A tryptophan on a short helix is the most distinctive residue of this site, which also takes in nearby loops and strands. The target is a biotin-protein ligase N-terminal domain-containing protein from the Terrabacteria group, possibly just one domain of it.

Target sequence: MTGPLALVYRGPAAKPAGCAEAVAGLLRGSPRGFDVRFVGPREQLRLTGDVLTTAAVYAQPGGGTLERGYRRMKRHREEIRSYVAAGGRYLGFCLGGYLAGATPGFALLPGDTDRYIATPGATVGSDGDTIVEVRWRGRRRYLYFQDGAKFLLRPDAHDVDIVARYRGGEIAALAAPFGAGRVAVVGPHPEATPDWYAACGLVDPDGPDADLGHDLVEAVLA

Starting minibinder: MFRFFRDREERRRYERYLDEFWEYGQEQHREFMEANPDNPDAYEEFQEWFKPEARRFRRERLGE

Folding the sequences together gives this model.
């Protein structure tokens, strides 16, 4: 008995090593019982429209810069958009959140992205690994963070589930419809594992945030 | 950060380090916050103070 298929991108747009595996770990821990498989240019499963149609969710992990990530991913733009428009579910973490925007990106969001650290008054102003404060469904939480997105909504956006905001009110995570499917994105890293914290000398006051990552998974599946 | 292990003993040593670091970090955070009540920037100040302590802790436990 296998659960619903969750596909996680693994490849050049999910570097350094560990980015894709952390997202896969989060999904494997979900009560939904996902069968989690990697998809990418060096994987048994290649990222194609036909492969995507078999997935209950497609997840885009963190990685490098938006420019470099999109250069690697732009050839998949139309297949990813078609998948979500036809009922698919896109889940984006950090870089994967940026990639859901429009300039550049897959244009899945009812808006766009920008760098949170460049925001006047941002609580984090450096691109180094750190911990950021958010209000996750109104409750204060701390999340692993490295140069993650804030999300910007067009005035005509509708049916948006605003999942989290940074301290200043900027959107840190959301879920929204796209065609017959849904997109959910998060700027920080709820998928981060204890070794990420230890490697950077970080202490998260509320510990690993898998519960928040699972809440985002539920938001994309709604 | 993804880490490869040569054998089971190396993995156990690293996993013990992670548990010990977690406990150490939580204790240091608690003590710092108790010493800095009502400071809205206390967490950020703690992290800057704690980074060199975290590096020392790692060297002592892993020799790195």
């Amino acid at each position: 008995m296998t659960g619903p298929l969750a596909l996680v991108y693994r490849g050049p747009a999910a570097k350094p090593a560990g980015c894709a595996e952390a997202v896969a770990g989060l999904l494997r821990g979900s009560p939904r019982g996902f069968d989690v498989r990697f998809v990418g240019p060096r994987e048994q499963l290649r990222l194609t429209g036909d492969v995507l149609t078999t997935a209950a969710v497609y997840a885009q992990p963190g990685g490098g810069t938006l420019e470099r990530g999109y250069r690697r991913m732009k050839r998949h733009r139309e297949e990813i958009r078609s998948y979500v428009a036809a009922g698919g579910r896109y889940l984006g973490f950090c870089l994967g959140g940026y990639l859901a925007g429009a300039t550049p990106g897959f244009a899945l969001l009812p808006g766009d992205t920008d760098r949170y650290i460049a925001t006047p008054g941002a609580t984090v102003g450096s691109d180094g690994d750190t911990i950021v404060e958010v209000r996750w469904r109104g409750r204060r939480r701390y999340l692993y963070f490295q140069d993650g997105a804030k999300f910007l909504l067009r005035p005509d956006a509708h049916d948006v589930d605003i999942v989290a905001r940074y301290r200043g009110g900027e959107i840190a995570a959301l879920a929204a419809p796209f065609g017959a499917g849904r997109v959910a994105v998060v700027g920080p890293h709820p998928e981060a594992t204890p070794d990420w914290y230890a490697a950077c000398g970080l202490v998260d006051p509320d510990g690993p945030d898998a519960d928040l990552g699972h809440d985002l998974v539920e938001a994309v599946l709604a | 950060m993804f880490r490869f292990f040569r054998d089971r003993e190396e993995r156990r040593r690293y996993e013990r380090y992670l548990d010990e670091f977690w406990e150490y970090g939580q204790e240091q955070h608690r003590e710092f916050m108790e010493a800095n009540p009502d400071n809205p920037d206390a967490y950020e100040e703690f992290q800057e103070w704690f980074k060199p302590e975290a590096r020392r802790f790692r060297r002592e436990r892993l020799g790195e």

All structures here are computed, and every verdict on binding is a prediction from the modelled interface, not a measurement. Each variant is built on the baseline, the best design so far, and compared with it. Swaps are always in the binder, and residues numbered above 64 always belong to the target.

## Positions 1 and 43

Problem: What follows from M1H in the opening loop together with Y43L in helix 2?

Solution: The modelled interface improves, and this variant becomes the baseline. M1 only grazes target D195 and W196, whereas H1 rests against both and A199, and forms a backbone hydrogen bond with target A17. L43 keeps the tyrosine's contacts with Y142 and P205 but gives up I131 and a hydrogen bond to the V203 backbone. Binder E44 loses its salt bridge to R167. Better seating of the loop may outweigh these losses, but neither swap is tested alone.

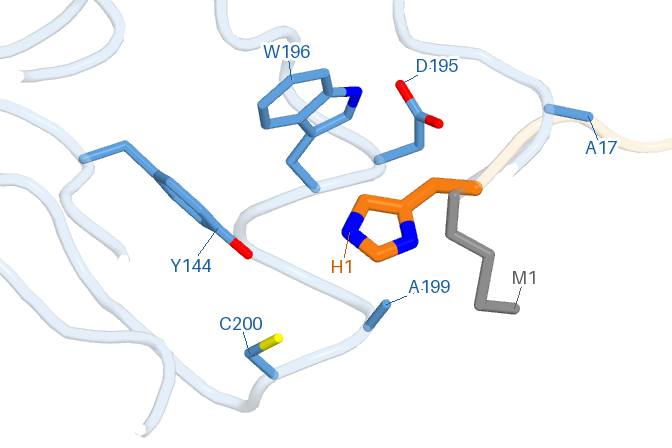
M1H, with the old side chain gray, the new one orange and target residues, including A17, D195, W196 and A199, blue. Dashes in these pictures mark polar contacts in a single prediction; the text follows the consensus of the predictions, so the two can differ.

## Position 50

Problem: How does F50S in helix 2 fare?

Solution: Predicted binding is reduced. F50 lies against target G201 and V203, while serine offers only a hydrogen bond to the G201 backbone. Binder K51 gains contact with G201 as F21 loses it. The polar bond probably cannot replace the ring's nonpolar cover.

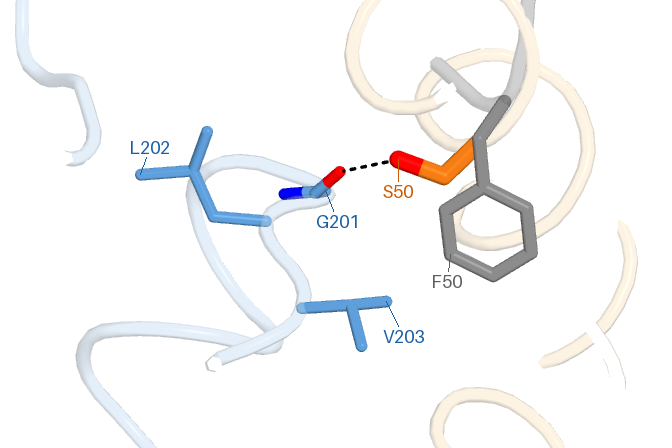
F50S with target G201, L202 and V203.

## Position 17

Problem: What does Y17I do in helix 1?

Solution: The calculation strongly disfavors it. Binder Y17 rests on target A198, but the isoleucine variant cannot be placed reliably. A shorter, branched side chain may fail to cover that alanine.

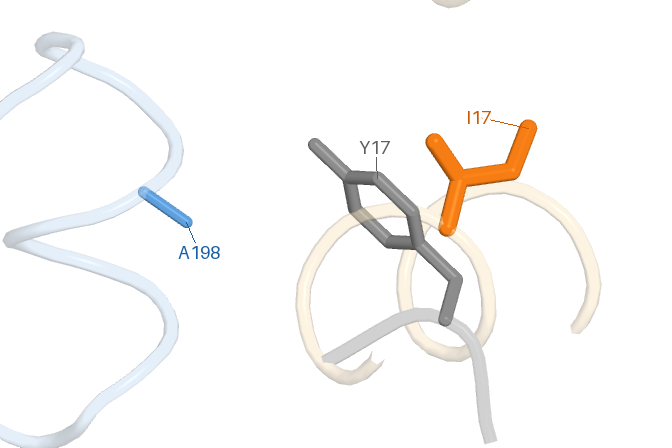
Y17I with target A198.

## Positions 21 and 26

Problem: What happens when helix 1 takes both F21V and Q26S?

Solution: Predicted binding is essentially unchanged, and the baseline stays. Binder F21 covers target A198 and G201, while valine only brushes A198. Serine drops Q26's hydrogen bond to the D204 backbone and just reaches V203. The contacts do not explain why these losses cost so little.

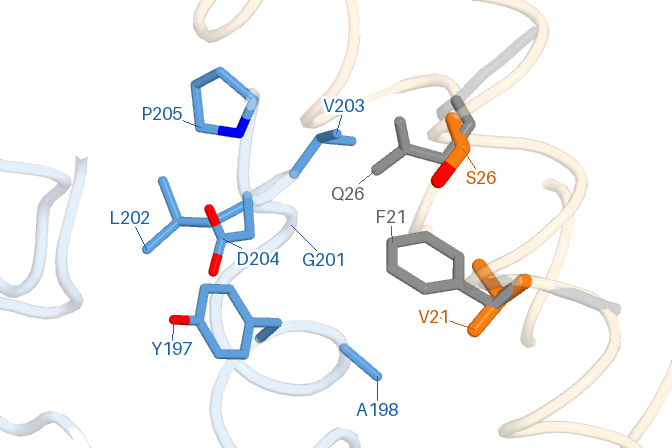
F21V and Q26S with target residues including A198, G201, V203 and D204.

## Position 14

Problem: How does Y14K in helix 1 affect the complex?

Solution: This variant is expected to be a weaker binder. Y14 skims target D195, and lysine finds no lasting partner despite that nearby negative charge. Binder H29 gains V203, but H1 loses W196, and both H1 and F2 lose their hold on target A17. The tyrosine may help position the opening loop.

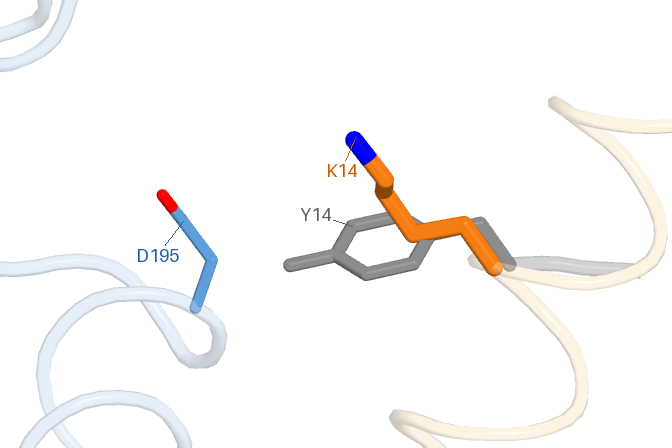
Y14K with target D195.

## Position 18

Problem: What comes of L18I in helix 1?

Solution: The calculation has no real preference, so leucine stays. Isoleucine keeps the contact with target D195 and adds P194, while binder Y17 gains a hydrogen bond to the A198 backbone. However, H1 loses its bond to target A17, and F50 leaves G201. Gains and losses seem to cancel.

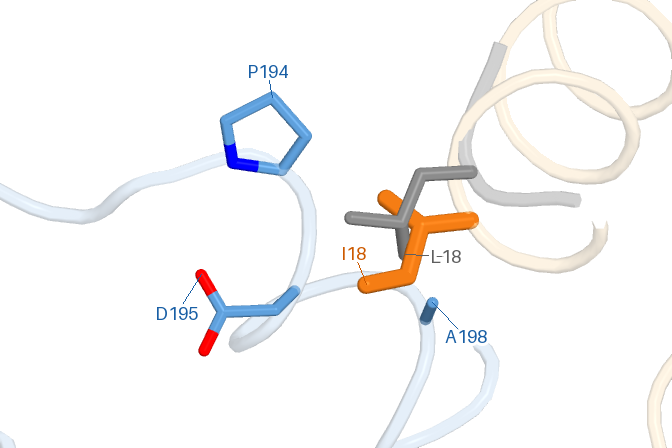
L18I with target P194, D195 and A198.

## Positions 50 and 51

Problem: How does the complex respond to F50Y with K51Y in helix 2?

Solution: The modelled interface deteriorates sharply. In the baseline, F50 meets target G201 and V203, and K51 lightly touches C200 and G201. The variant has no dependable binding arrangement. Neighboring tyrosines might crowd this loop, though either swap could be responsible.

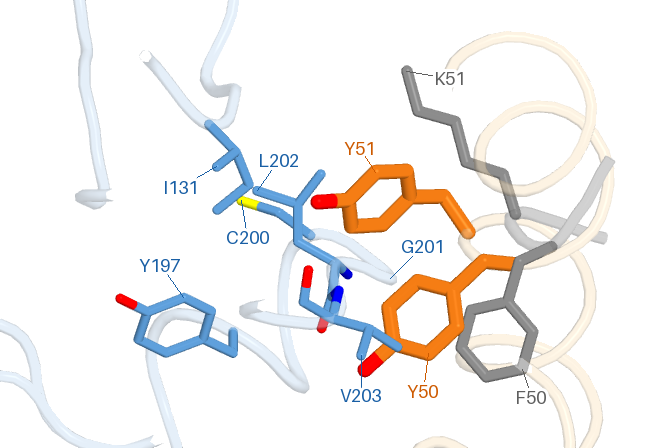
F50Y and K51Y, laid onto the earlier design's pose, with target residues including C200, G201 and V203.

## Position 2

Problem: What is the effect of F2Y in the opening loop?

Solution: Predicted binding stays about level, and F2 is retained. Both rings lie against target A17 and E21, and tyrosine also reaches target G18. The shared ring presumably does the work, with little added by the hydroxyl.

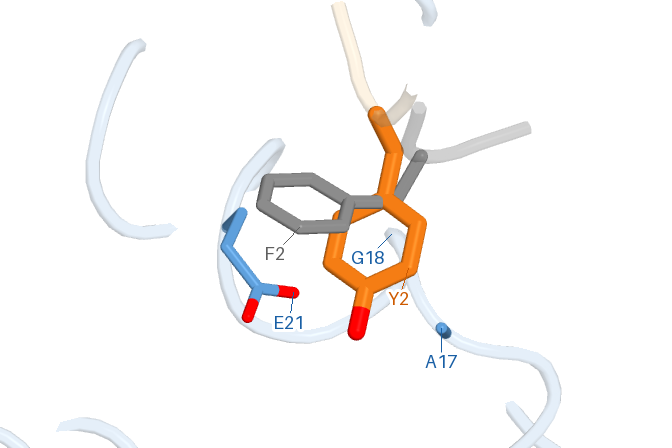
F2Y with target A17, G18 and E21.

## Position 17 again

Problem: How does Y17V in helix 1 compare with the baseline?

Solution: It is predicted to destabilize the complex greatly. Tyrosine's contact with target A198 gives way to an uncertain placement, as with isoleucine. Both replacements lack the ring and branch close to the backbone, which suits helices poorly, so lost reach or helix strain could be the cause.

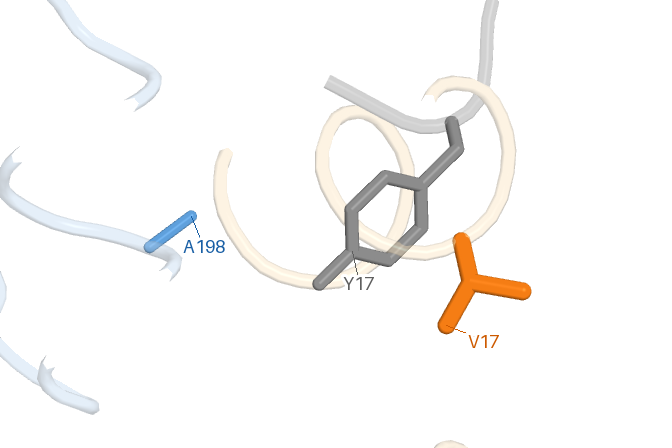
Y17V with target A198.

## Positions 26 and 50

Problem: What results from Q26F in helix 1 plus F50L in helix 2?

Solution: A much weaker binder is expected. Baseline Q26 bonds to the target D204 backbone and F50 covers G201 and V203, but the variant has no trustworthy fit. Phenylalanine's side chain cannot make that bond, and leucine covers less surface, yet their effects cannot be separated.

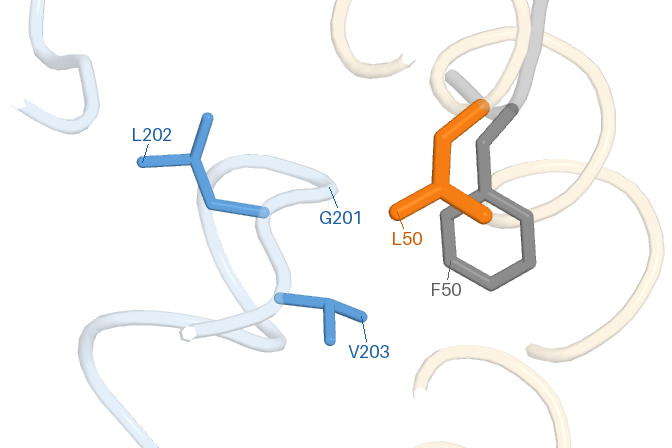
F50L with target G201, L202 and V203.

## Position 21

Problem: What does F21Y in helix 1 do?

Solution: Predicted binding is improved, making this the new baseline. Phenylalanine sits against target A198 and G201. Tyrosine keeps A198, adds Y197 and hydrogen-bonds to the L202 backbone, although binder F50 loses G201. The hydroxyl probably helps by reaching exposed backbone from a ring of nearly the same size.

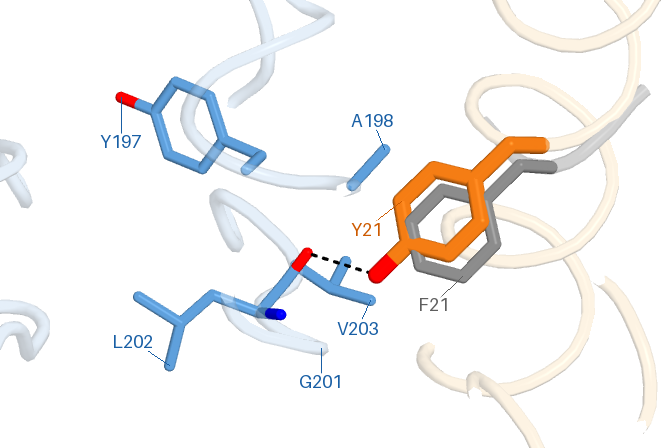
F21Y with target Y197, A198, G201 and L202.

## Position 22

Problem: How does W22T in helix 1 turn out?

Solution: The calculation favors it, and it is carried forward. W22 spreads across target P194, Y197, D204, G207 and P208, while threonine hardly reaches P194. Binder Q26 also loses its bond to D204, but L18 gains P194 and Y21 gains L202. The contacts alone do not explain the result; removing bulk may let these neighbors settle closer.

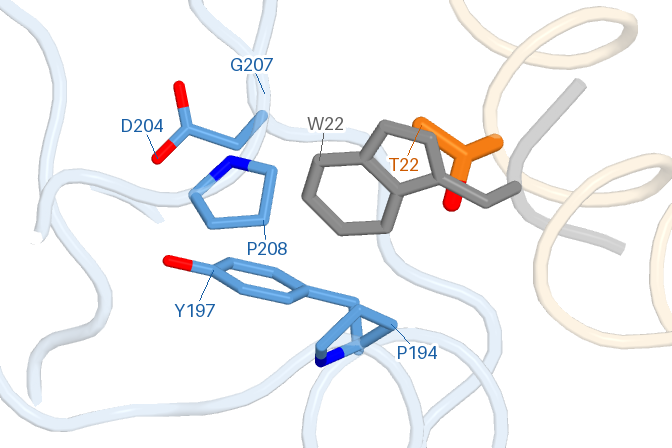
W22T with target P194, Y197, D204, G207 and P208.

## Positions 21 and 47

Problem: What follows from Y21E in helix 1 with Q47M in helix 2?

Solution: Predicted binding is greatly reduced. Binder Y21 contacts target Y197, A198, G201 and L202 and bonds to the L202 backbone, while Q47 bonds to the V203 backbone. The variant cannot be positioned with any certainty. Glutamate brings charge to a largely nonpolar patch and methionine lacks glutamine's amide, so either or both may be at fault.

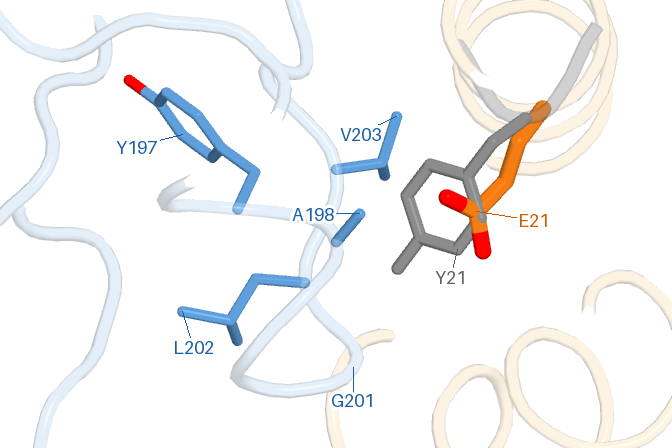
Y21E with target Y197, A198, G201 and L202.

## Position 29

Problem: What is the effect of H29Y in helix 1?

Solution: The modelled interface is about as good as before, so H29 stays. Histidine and tyrosine both lean on target P205, suggesting that either flat ring suits the proline.

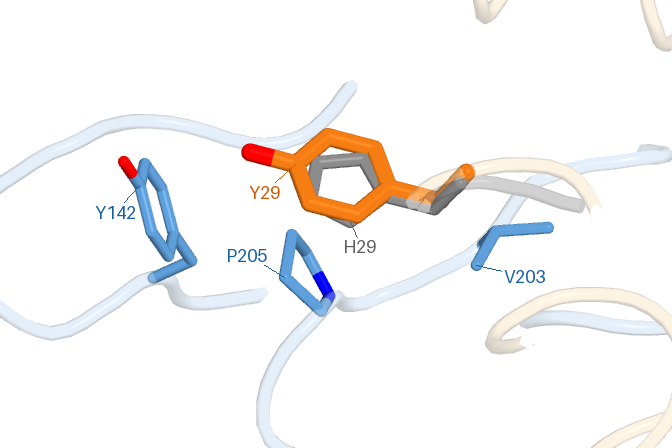
H29Y with target Y142, V203 and P205.

## Position 21 again

Problem: How does Y21W in helix 1 fare?

Solution: It is strongly disfavored by the calculation. Tryptophan keeps target A198, G201, L202 and the L202 backbone bond, but loses Y197. Binder Q26 regains its D204 bond, Q47 trades its V203 bond for bonds to T130 and the I131 backbone, L43 leaves P205, and A54 leaves G201. The larger ring appears to displace helix 2, so a hydrogen bond here is not enough.

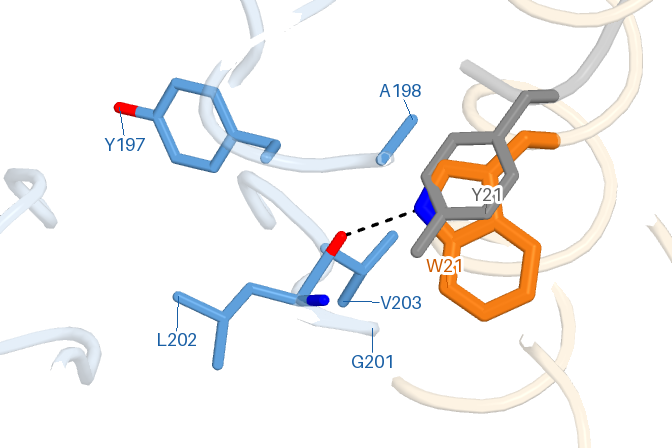
Y21W with target Y197, A198, G201 and L202.

## Position 26

Problem: What comes of Q26R in helix 1?

Solution: Predicted binding hardly moves, and Q26 is kept. Glutamine now bonds to the target P205 backbone. Arginine does likewise and adds contact with D206 and G207, but binder L43 loses P205, perhaps offsetting the gain.

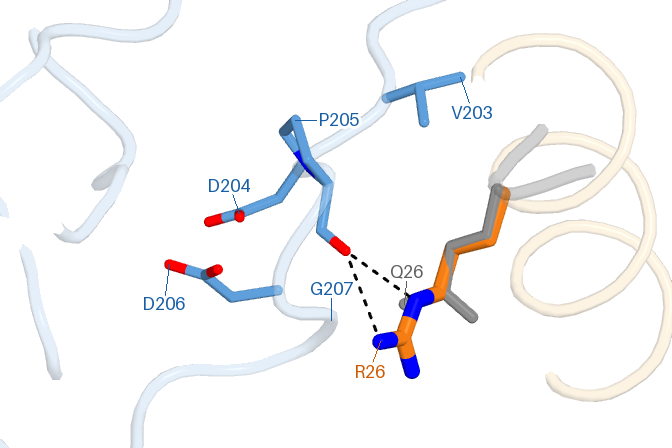
Q26R with target P205, D206 and G207.

## What the target wants

The best design carries M1H, F21Y, W22T and Y43L. It is predicted to bind far better than the start, with a confidently modelled interface.

Final sequence: HFRFFRDREERRRYERYLDEYTEYGQEQHREFMEANPDNPDALEEFQEWFKPEARRFRRERLGE

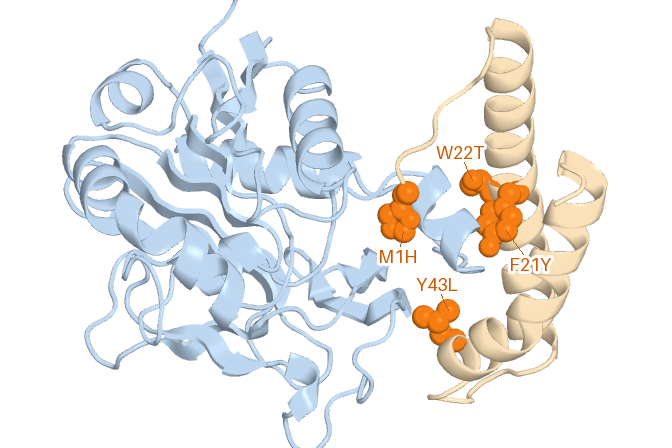
The final complex, with the target pale blue, the binder pale orange and side chains that differ from the start as orange spheres.

The predictions favor rings of the right size against the target's short helix and following loop: binder Y17 on A198, Y21 across Y197 to L202, and F50 on V203. Y21 and Q47 also bond to that loop's backbone. They favor keeping Y14 near D195, threonine over tryptophan at binder position 22, and H1 and L43 as a pair, touching W196 and Y142 respectively. Binder positions 2, 18, 26 and 29 tolerate F2Y, L18I, Q26R and H29Y.

The calculations argue against isoleucine or valine at binder position 17, lysine at 14, tryptophan at 21 and serine at 50, as well as the pairs F50Y with K51Y, Q26F with F50L, and Y21E with Q47M. Overall, they seem to reward a close fit along the target's helix and loop more than added bulk.